Client: The target is an ASCH domain-containing protein from the Terrabacteria group, possibly a single domain of it: MNQPAHIEAYWQAFLQQHPESILYETFQFAGGGAIGDTLGALVVAGTKTATCSAYDLYEKEGDALPQVGHYSIVLNSREEVLALIQTTHVEIVPFNEVSEEFALAEGEGDYEDWWEGHVRFFSQLLPQYDVPYREDMLVVCERFRVVQ

My starting design is a 90-residue minibinder: MSEEERLRRAAEELRRRLEELYAAGASPEEIVDAIFEIAYEHLGPAEGFAAAIQIVNDPDAIGDVELPPLDDAVKDVAQERFRRAWRHPD

What is the site like?

Consultant: The target offers a helix bearing R120, F121 and L125, a glycine-rich loop around A30 and G31, and a helical patch at I35 and L39. Acidic residues dot the site. The binder meets it mainly with helices 2 to 4 and its C-terminal tail. All structures and outcomes here are computed predictions, untested by experiment.

Client: What about A to R at position 85, W to R at 86 and P to E at 89?

Consultant: Predicted binding is about the same, so the starting design remains the current lead. At the end of helix 4, R85 adds hydrogen bonds to target Q28 and G31, while R86 trades packing against target L57 and Y58 for a salt bridge with E61. In the tail, E89 pairs backbones with target C52. The pose shifts, and gains may offset losses.

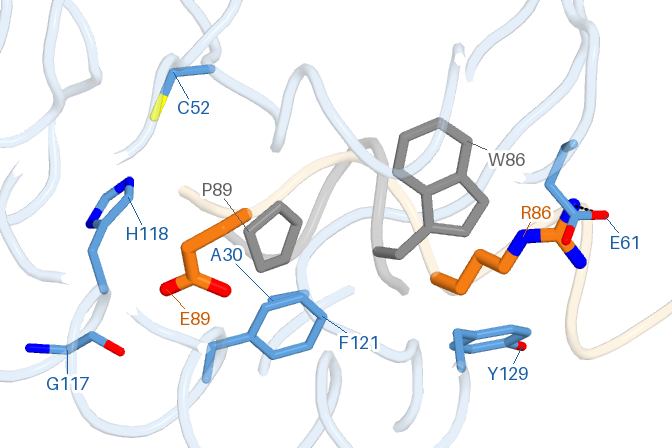
W to R at position 86 and P to E at 89 near target C52, E61 and F121, with old side chains gray, new ones orange and target residues blue. Here and below, any dashes link polar atoms that lie close in one sampled model; some don't hold up in repeat predictions, and the text doesn't count them.

Client: And E to L at position 37 with R to Y at 81?

Consultant: This candidate is predicted to bind worse. L37 in helix 2 simply keeps the contact with target A34. In helix 4, R81 rests against target G31, whereas Y81 only grazes that loop, perhaps because a rigid ring follows exposed backbone less easily.

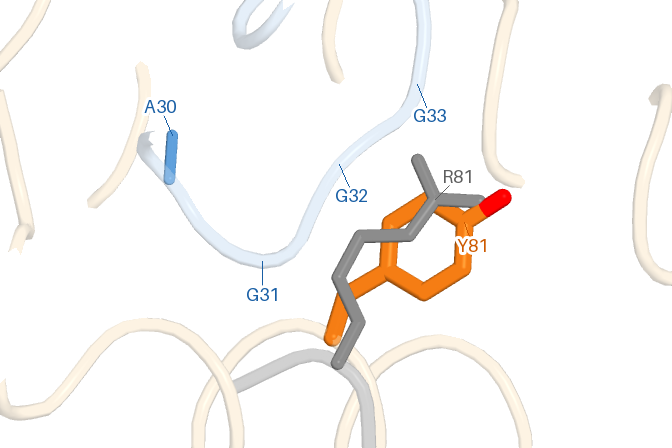
R to Y at position 81 beside target A30 to G33.

Client: How about Y to F at position 40, F to L at 49 and A to M at 50?

Consultant: The predicted effect is negative. F40 in helix 2 still meets target I35 and T38. In helix 3, the smaller L49 keeps target F121 but loses A30. M50 reaches target Q124, yet binder Q54 loses its hydrogen bond to target R120.

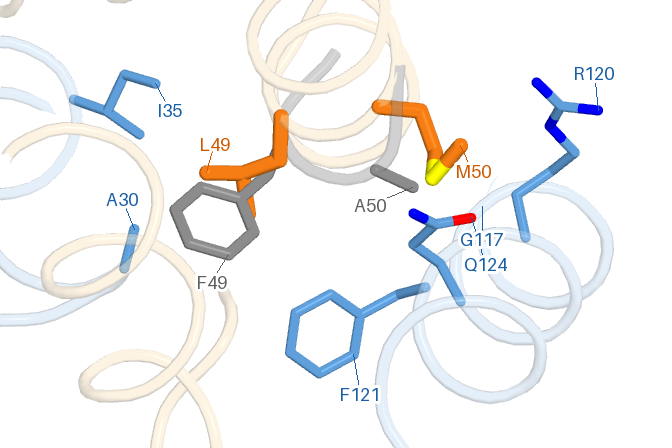
A to M at position 50 and F to L at 49 near target A30, R120 and F121.

Client: Suppose we take F to V at position 82, A to M at 85 and R to H at 87?

Consultant: That is expected to reduce affinity. F82 in helix 4 covers target F121, Q124, L125 and Q128, a surface the short valine hardly reaches. H87 in the tail makes hydrogen bonds but loses arginine's salt bridges to target E25 and D63. M85's added contact with target F121 apparently cannot compensate.

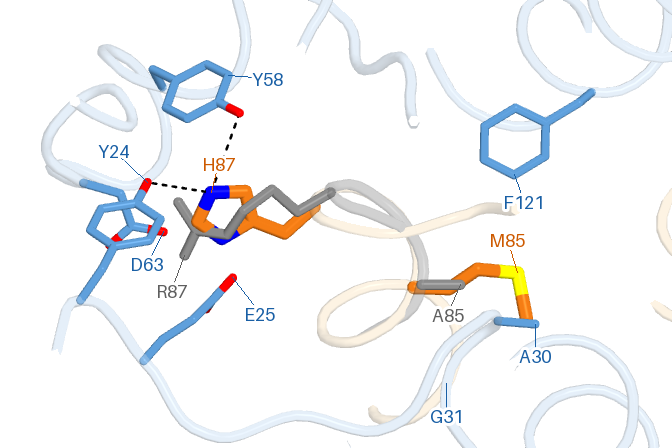
R to H at position 87 and A to M at 85 near target E25, D63 and F121.

Client: What of D to H at position 33, F to M at 36 and F to V at 49?

Consultant: Together they are predicted to destabilize the complex. Position 33 in helix 2 has little target contact either way. M36 only brushes target I35, where F36 sits snugly. V49 gains target I35, but binder F82 loses target F121. Removing both rings may loosen the hydrophobic fit.

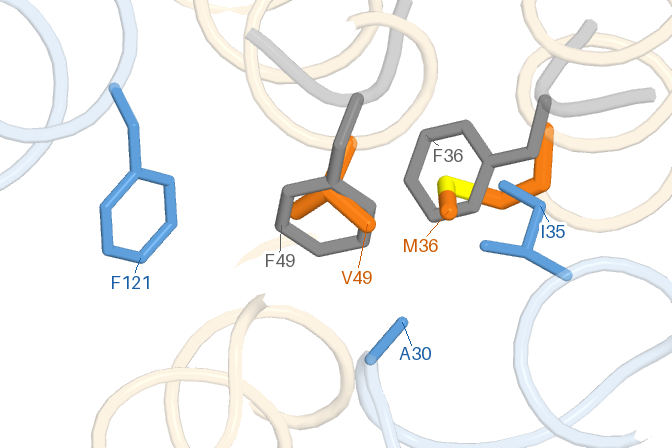
F to V at position 49 and F to M at 36 near target A30, I35 and F121.

Client: And R to K at position 81, F to W at 82 and A to E at 85?

Consultant: These helix 4 changes are expected to reduce affinity. K81 and E85 hydrogen-bond to the target backbone at G31 and Q28, but binder R84 lets go of target G31. W82 loses target F121 and Q124, suggesting that a larger ring fits less well.

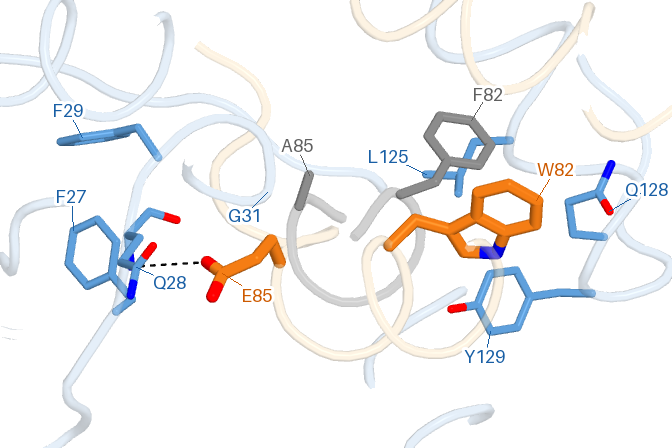
F to W at position 82 and A to E at 85 near target Q28, G31 and L125.

Client: What happens with H to Y at position 88 and P to M at 89?

Consultant: This candidate is predicted to bind better and becomes the current lead. In the tail, Y88 loses histidine's hydrogen bonds to target E25 and T51 but stays nestled among them, F27 and F29. M89 keeps target F121, adds H118 and pairs backbones with A30. Replacing proline frees a backbone NH and adds reach, which may help, though neither change is isolated.

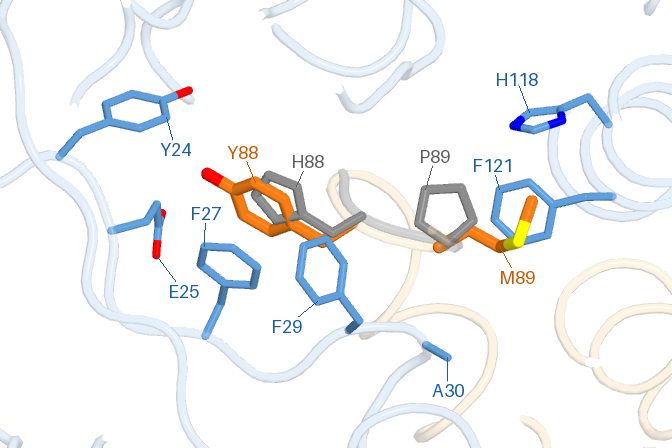
H to Y at position 88 and P to M at 89 near target F27, F29, H118 and F121.

Client: How about I to E at position 53, F to D at 82 and A to L at 85?

Consultant: It is predicted to bind far worse. No reliable binding arrangement emerges, so the new contacts are unknown. In the current lead, I53 in helix 3 skims target Q124, and A85 touches target A30. Putting a charge where F82 meets target F121 and L125 is plausibly costly.

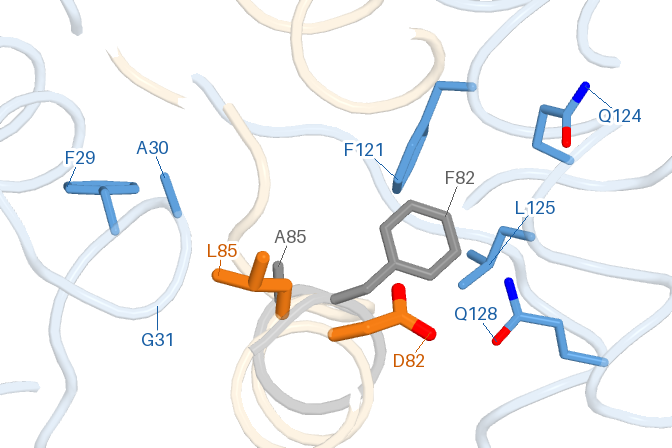
F to D at position 82 and A to L at 85, with target A30, F121 and L125.

Client: And E to D at position 37 with E to M at 47?

Consultant: The predicted effect is positive, and both changes join the current lead. E47 in helix 3 lies near the target's acidic D113 and E116. Neutral M47 presumably relieves that repulsion while lying along target E116, G117 and R120. D37 largely withdraws from target A34. Elsewhere, binder R6 gains a salt bridge to target D113, and binder R81 hydrogen-bonds to the target backbone at A30 and G32.

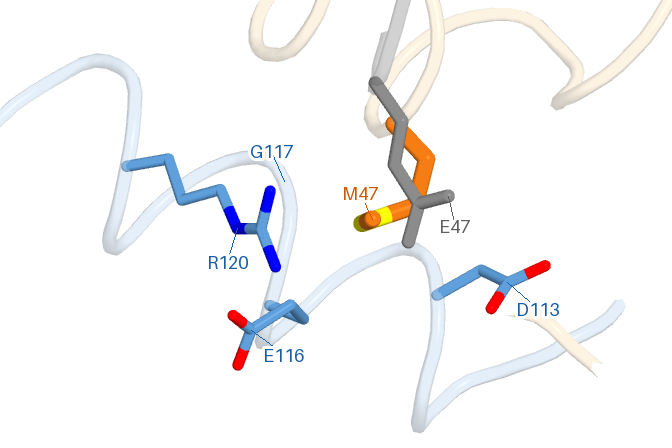
E to M at position 47 near target D113, E116, G117 and R120.

Client: What about I to L at position 53 and M to E at 89?

Consultant: The pair is predicted to destabilize the complex. L53 settles against target Q124, but E89 loses methionine's contact with target H118 and its backbone bond to A30, keeping only F121. Binder R6's salt bridge also disappears.

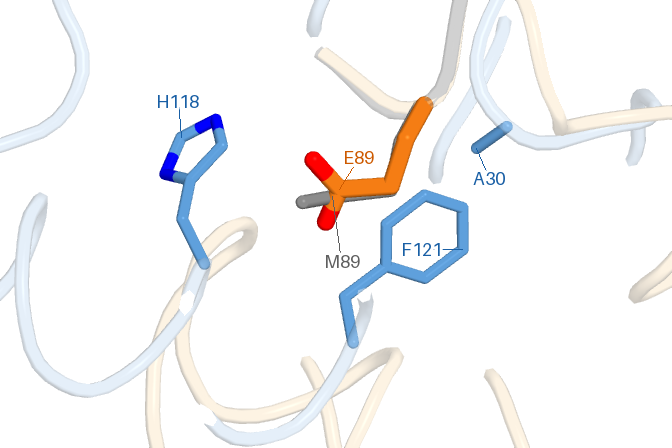
M to E at position 89 near target A30, H118 and F121.

Client: Suppose we take A to G at position 85, R to P at 87 and D to G at 90?

Consultant: That is expected to reduce affinity sharply. P87 gives up the salt bridges to target E25 and D63 and the hydrogen bond to Y24. G85 scarcely meets target A30, and G90 bonds through its backbone but loses target H118. Two glycines may also make this end too flexible.

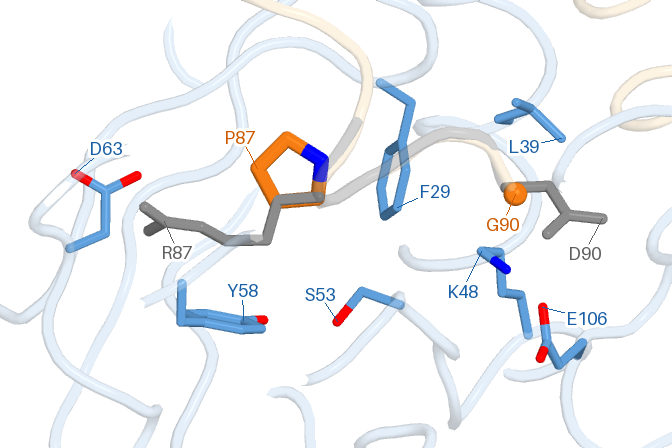
D to G at position 90 and R to P at 87 near target K48, Y58 and D63.

Client: And R to A at position 83 with R to H at 84?

Consultant: This candidate is predicted to bind worse. These helix 4 arginines hydrogen-bond to target Q128 and the G31 backbone, respectively. Both bonds vanish, probably because the replacements lack the reach.

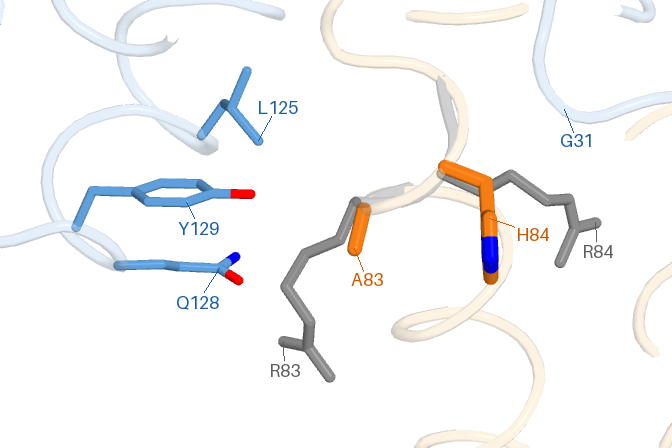
R to A at position 83 and R to H at 84 near target G31 and Q128.

Client: What of P to S at position 45, A to T at 50 and D to E at 90?

Consultant: They are predicted to stabilize the complex, and all enter the current lead. In helix 3, S45 keeps target L39 and offers a hydrogen bond to E108, while T50 adds contact with target F121. The longer E90 lies against target L39, E106 and H118. It loses the hydrogen bond to H118 and remains near acidic E106, but no longer crowds E108. Better complementarity around target E108 may outweigh the bonds lost by binder R6 and Q54.

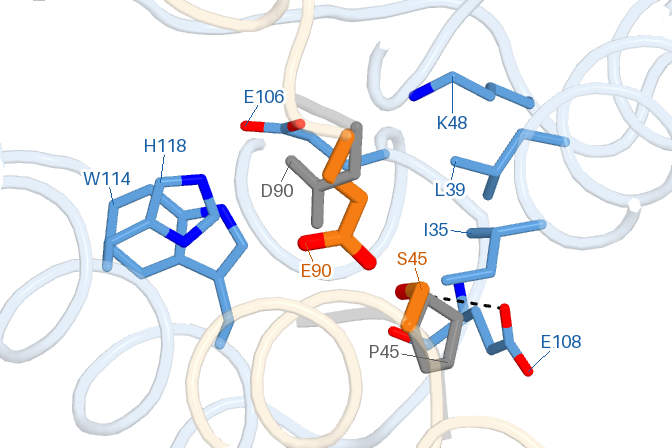
D to E at position 90 and P to S at 45 near target L39, E106, E108 and H118.

Client: How about F to W at position 36 and F to V at 49?

Consultant: The predicted effect is strongly negative. W36 still meets target I35, while V49 keeps target F121 but exchanges A30 for I35. Binder R81 loses its bonds to target A30 and G32, so the redistributed bulk may disturb the hold on that loop.

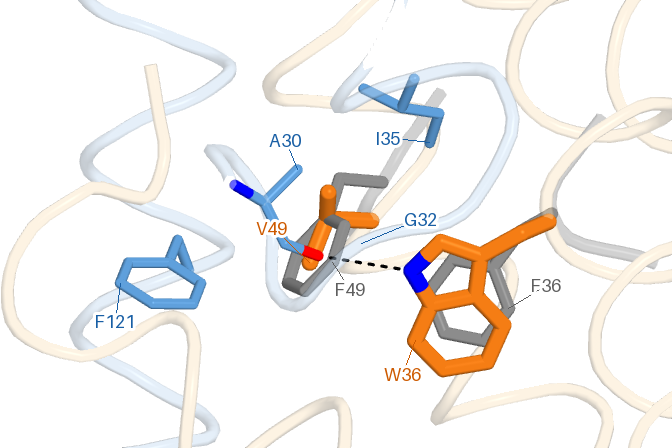
F to V at position 49 and F to W at 36 near target A30, G32, I35 and F121.

Client: And R to W at position 83, A to V at 85 and W to F at 86?

Consultant: This candidate is predicted to bind far worse. It cannot be placed reliably on the target, so only the old contacts offer clues. The changes endanger R83's bond to target Q128, A85's fit against target A30 and W86's broad contact with target L57, Y58, E61 and D63.

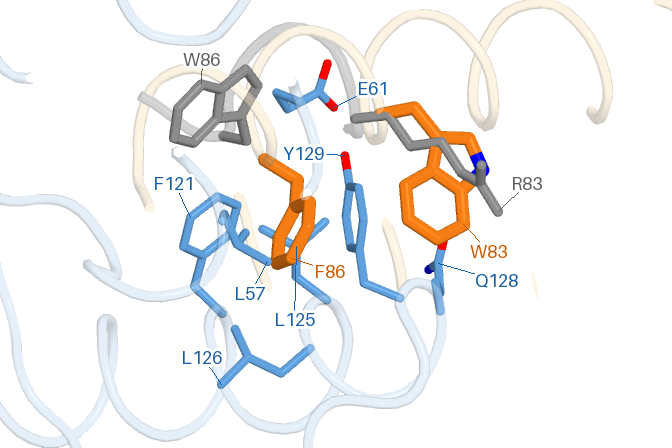
W to F at position 86 and R to W at 83, laid onto the earlier design's pose near target L57, E61 and Q128.

Client: What about Y to R at position 22, F to W at 36 and M to A at 47?

Consultant: These are expected to reduce affinity greatly. Position 22 in helix 1 has no stable target contact either way, and W36 retains target I35. A47 forfeits methionine's whole footprint on target D113, E116, G117 and R120, a likely cost. Binder Y40 also loses target E108.

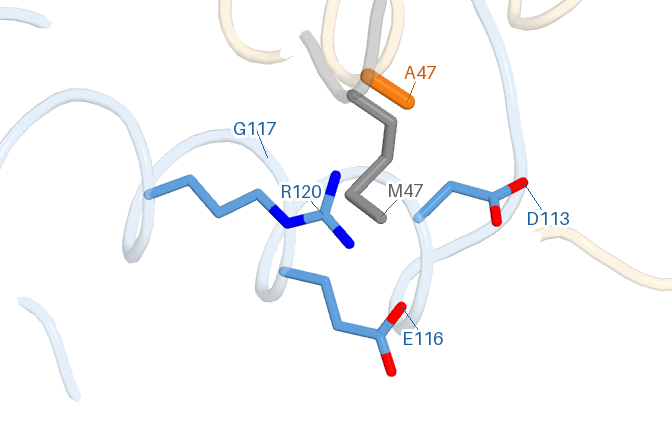
M to A at position 47 near target D113, E116, G117 and R120.

Client: And Y to R at position 22, F to W at 36 and F to V at 49?

Consultant: The predicted effect is negative. W36 and V49 both touch target I35, but binder T50 trades packing on target F121 for a bond to its backbone, and binder R81 loses its bond to target A30. The penalty is smaller than for W36 and V49 alone. R22 makes no lasting target contact, so its contacts do not explain why.

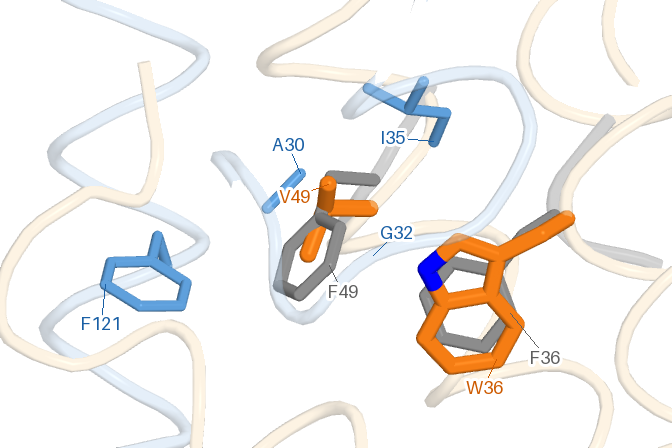
F to V at position 49 and F to W at 36 beside target A30, I35 and F121.

Client: Which design comes out best overall?

Consultant: The current lead, carrying D37, S45, M47, T50, Y88, M89 and E90, is predicted to bind far better than the start, with a confidently modelled interface: MSEEERLRRAAEELRRRLEELYAAGASPEEIVDAIFDIAYEHLGSAMGFTAAIQIVNDPDAIGDVELPPLDDAVKDVAQERFRRAWRYME

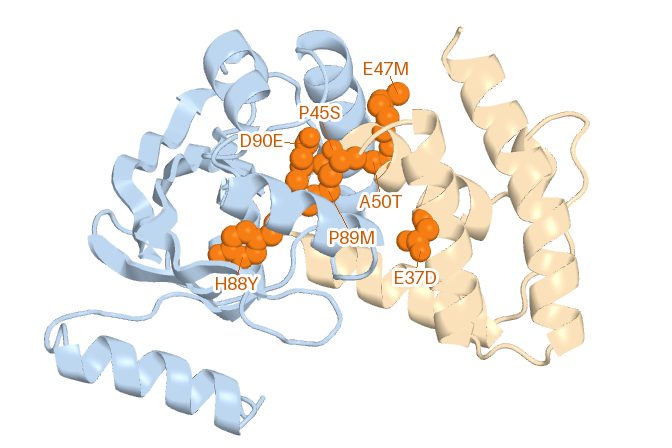
The whole final complex, with the target pale blue, the binder pale orange and side chains that differ from the start as orange spheres.

Client: So what does this target want from a binder?

Consultant: Because the changes come in groups, individual preferences are inferences. The predictions favor phenylalanine at binder positions 36, 49 and 82, covering target I35, A30, F121 and L125, with a small A85 and a broad W86 ending helix 4. They favor arginines at binder positions 81, 83 and 84 for hydrogen bonds to the target's glycine-rich loop and Q128, and at 87 for salt bridges to target E25 and D63.

In helix 3, they favor small hydroxyl-bearing residues at 45 and 50, and a long, neutral side chain at 47 beside the target's acidic helix face. In the tail, they favor an aromatic ring at 88, methionine at 89 and glutamate at 90.

They disfavor combinations that resize the three phenylalanines, remove those arginines, put an acid or alanine at 47, or bring in proline at 87 with glycines nearby.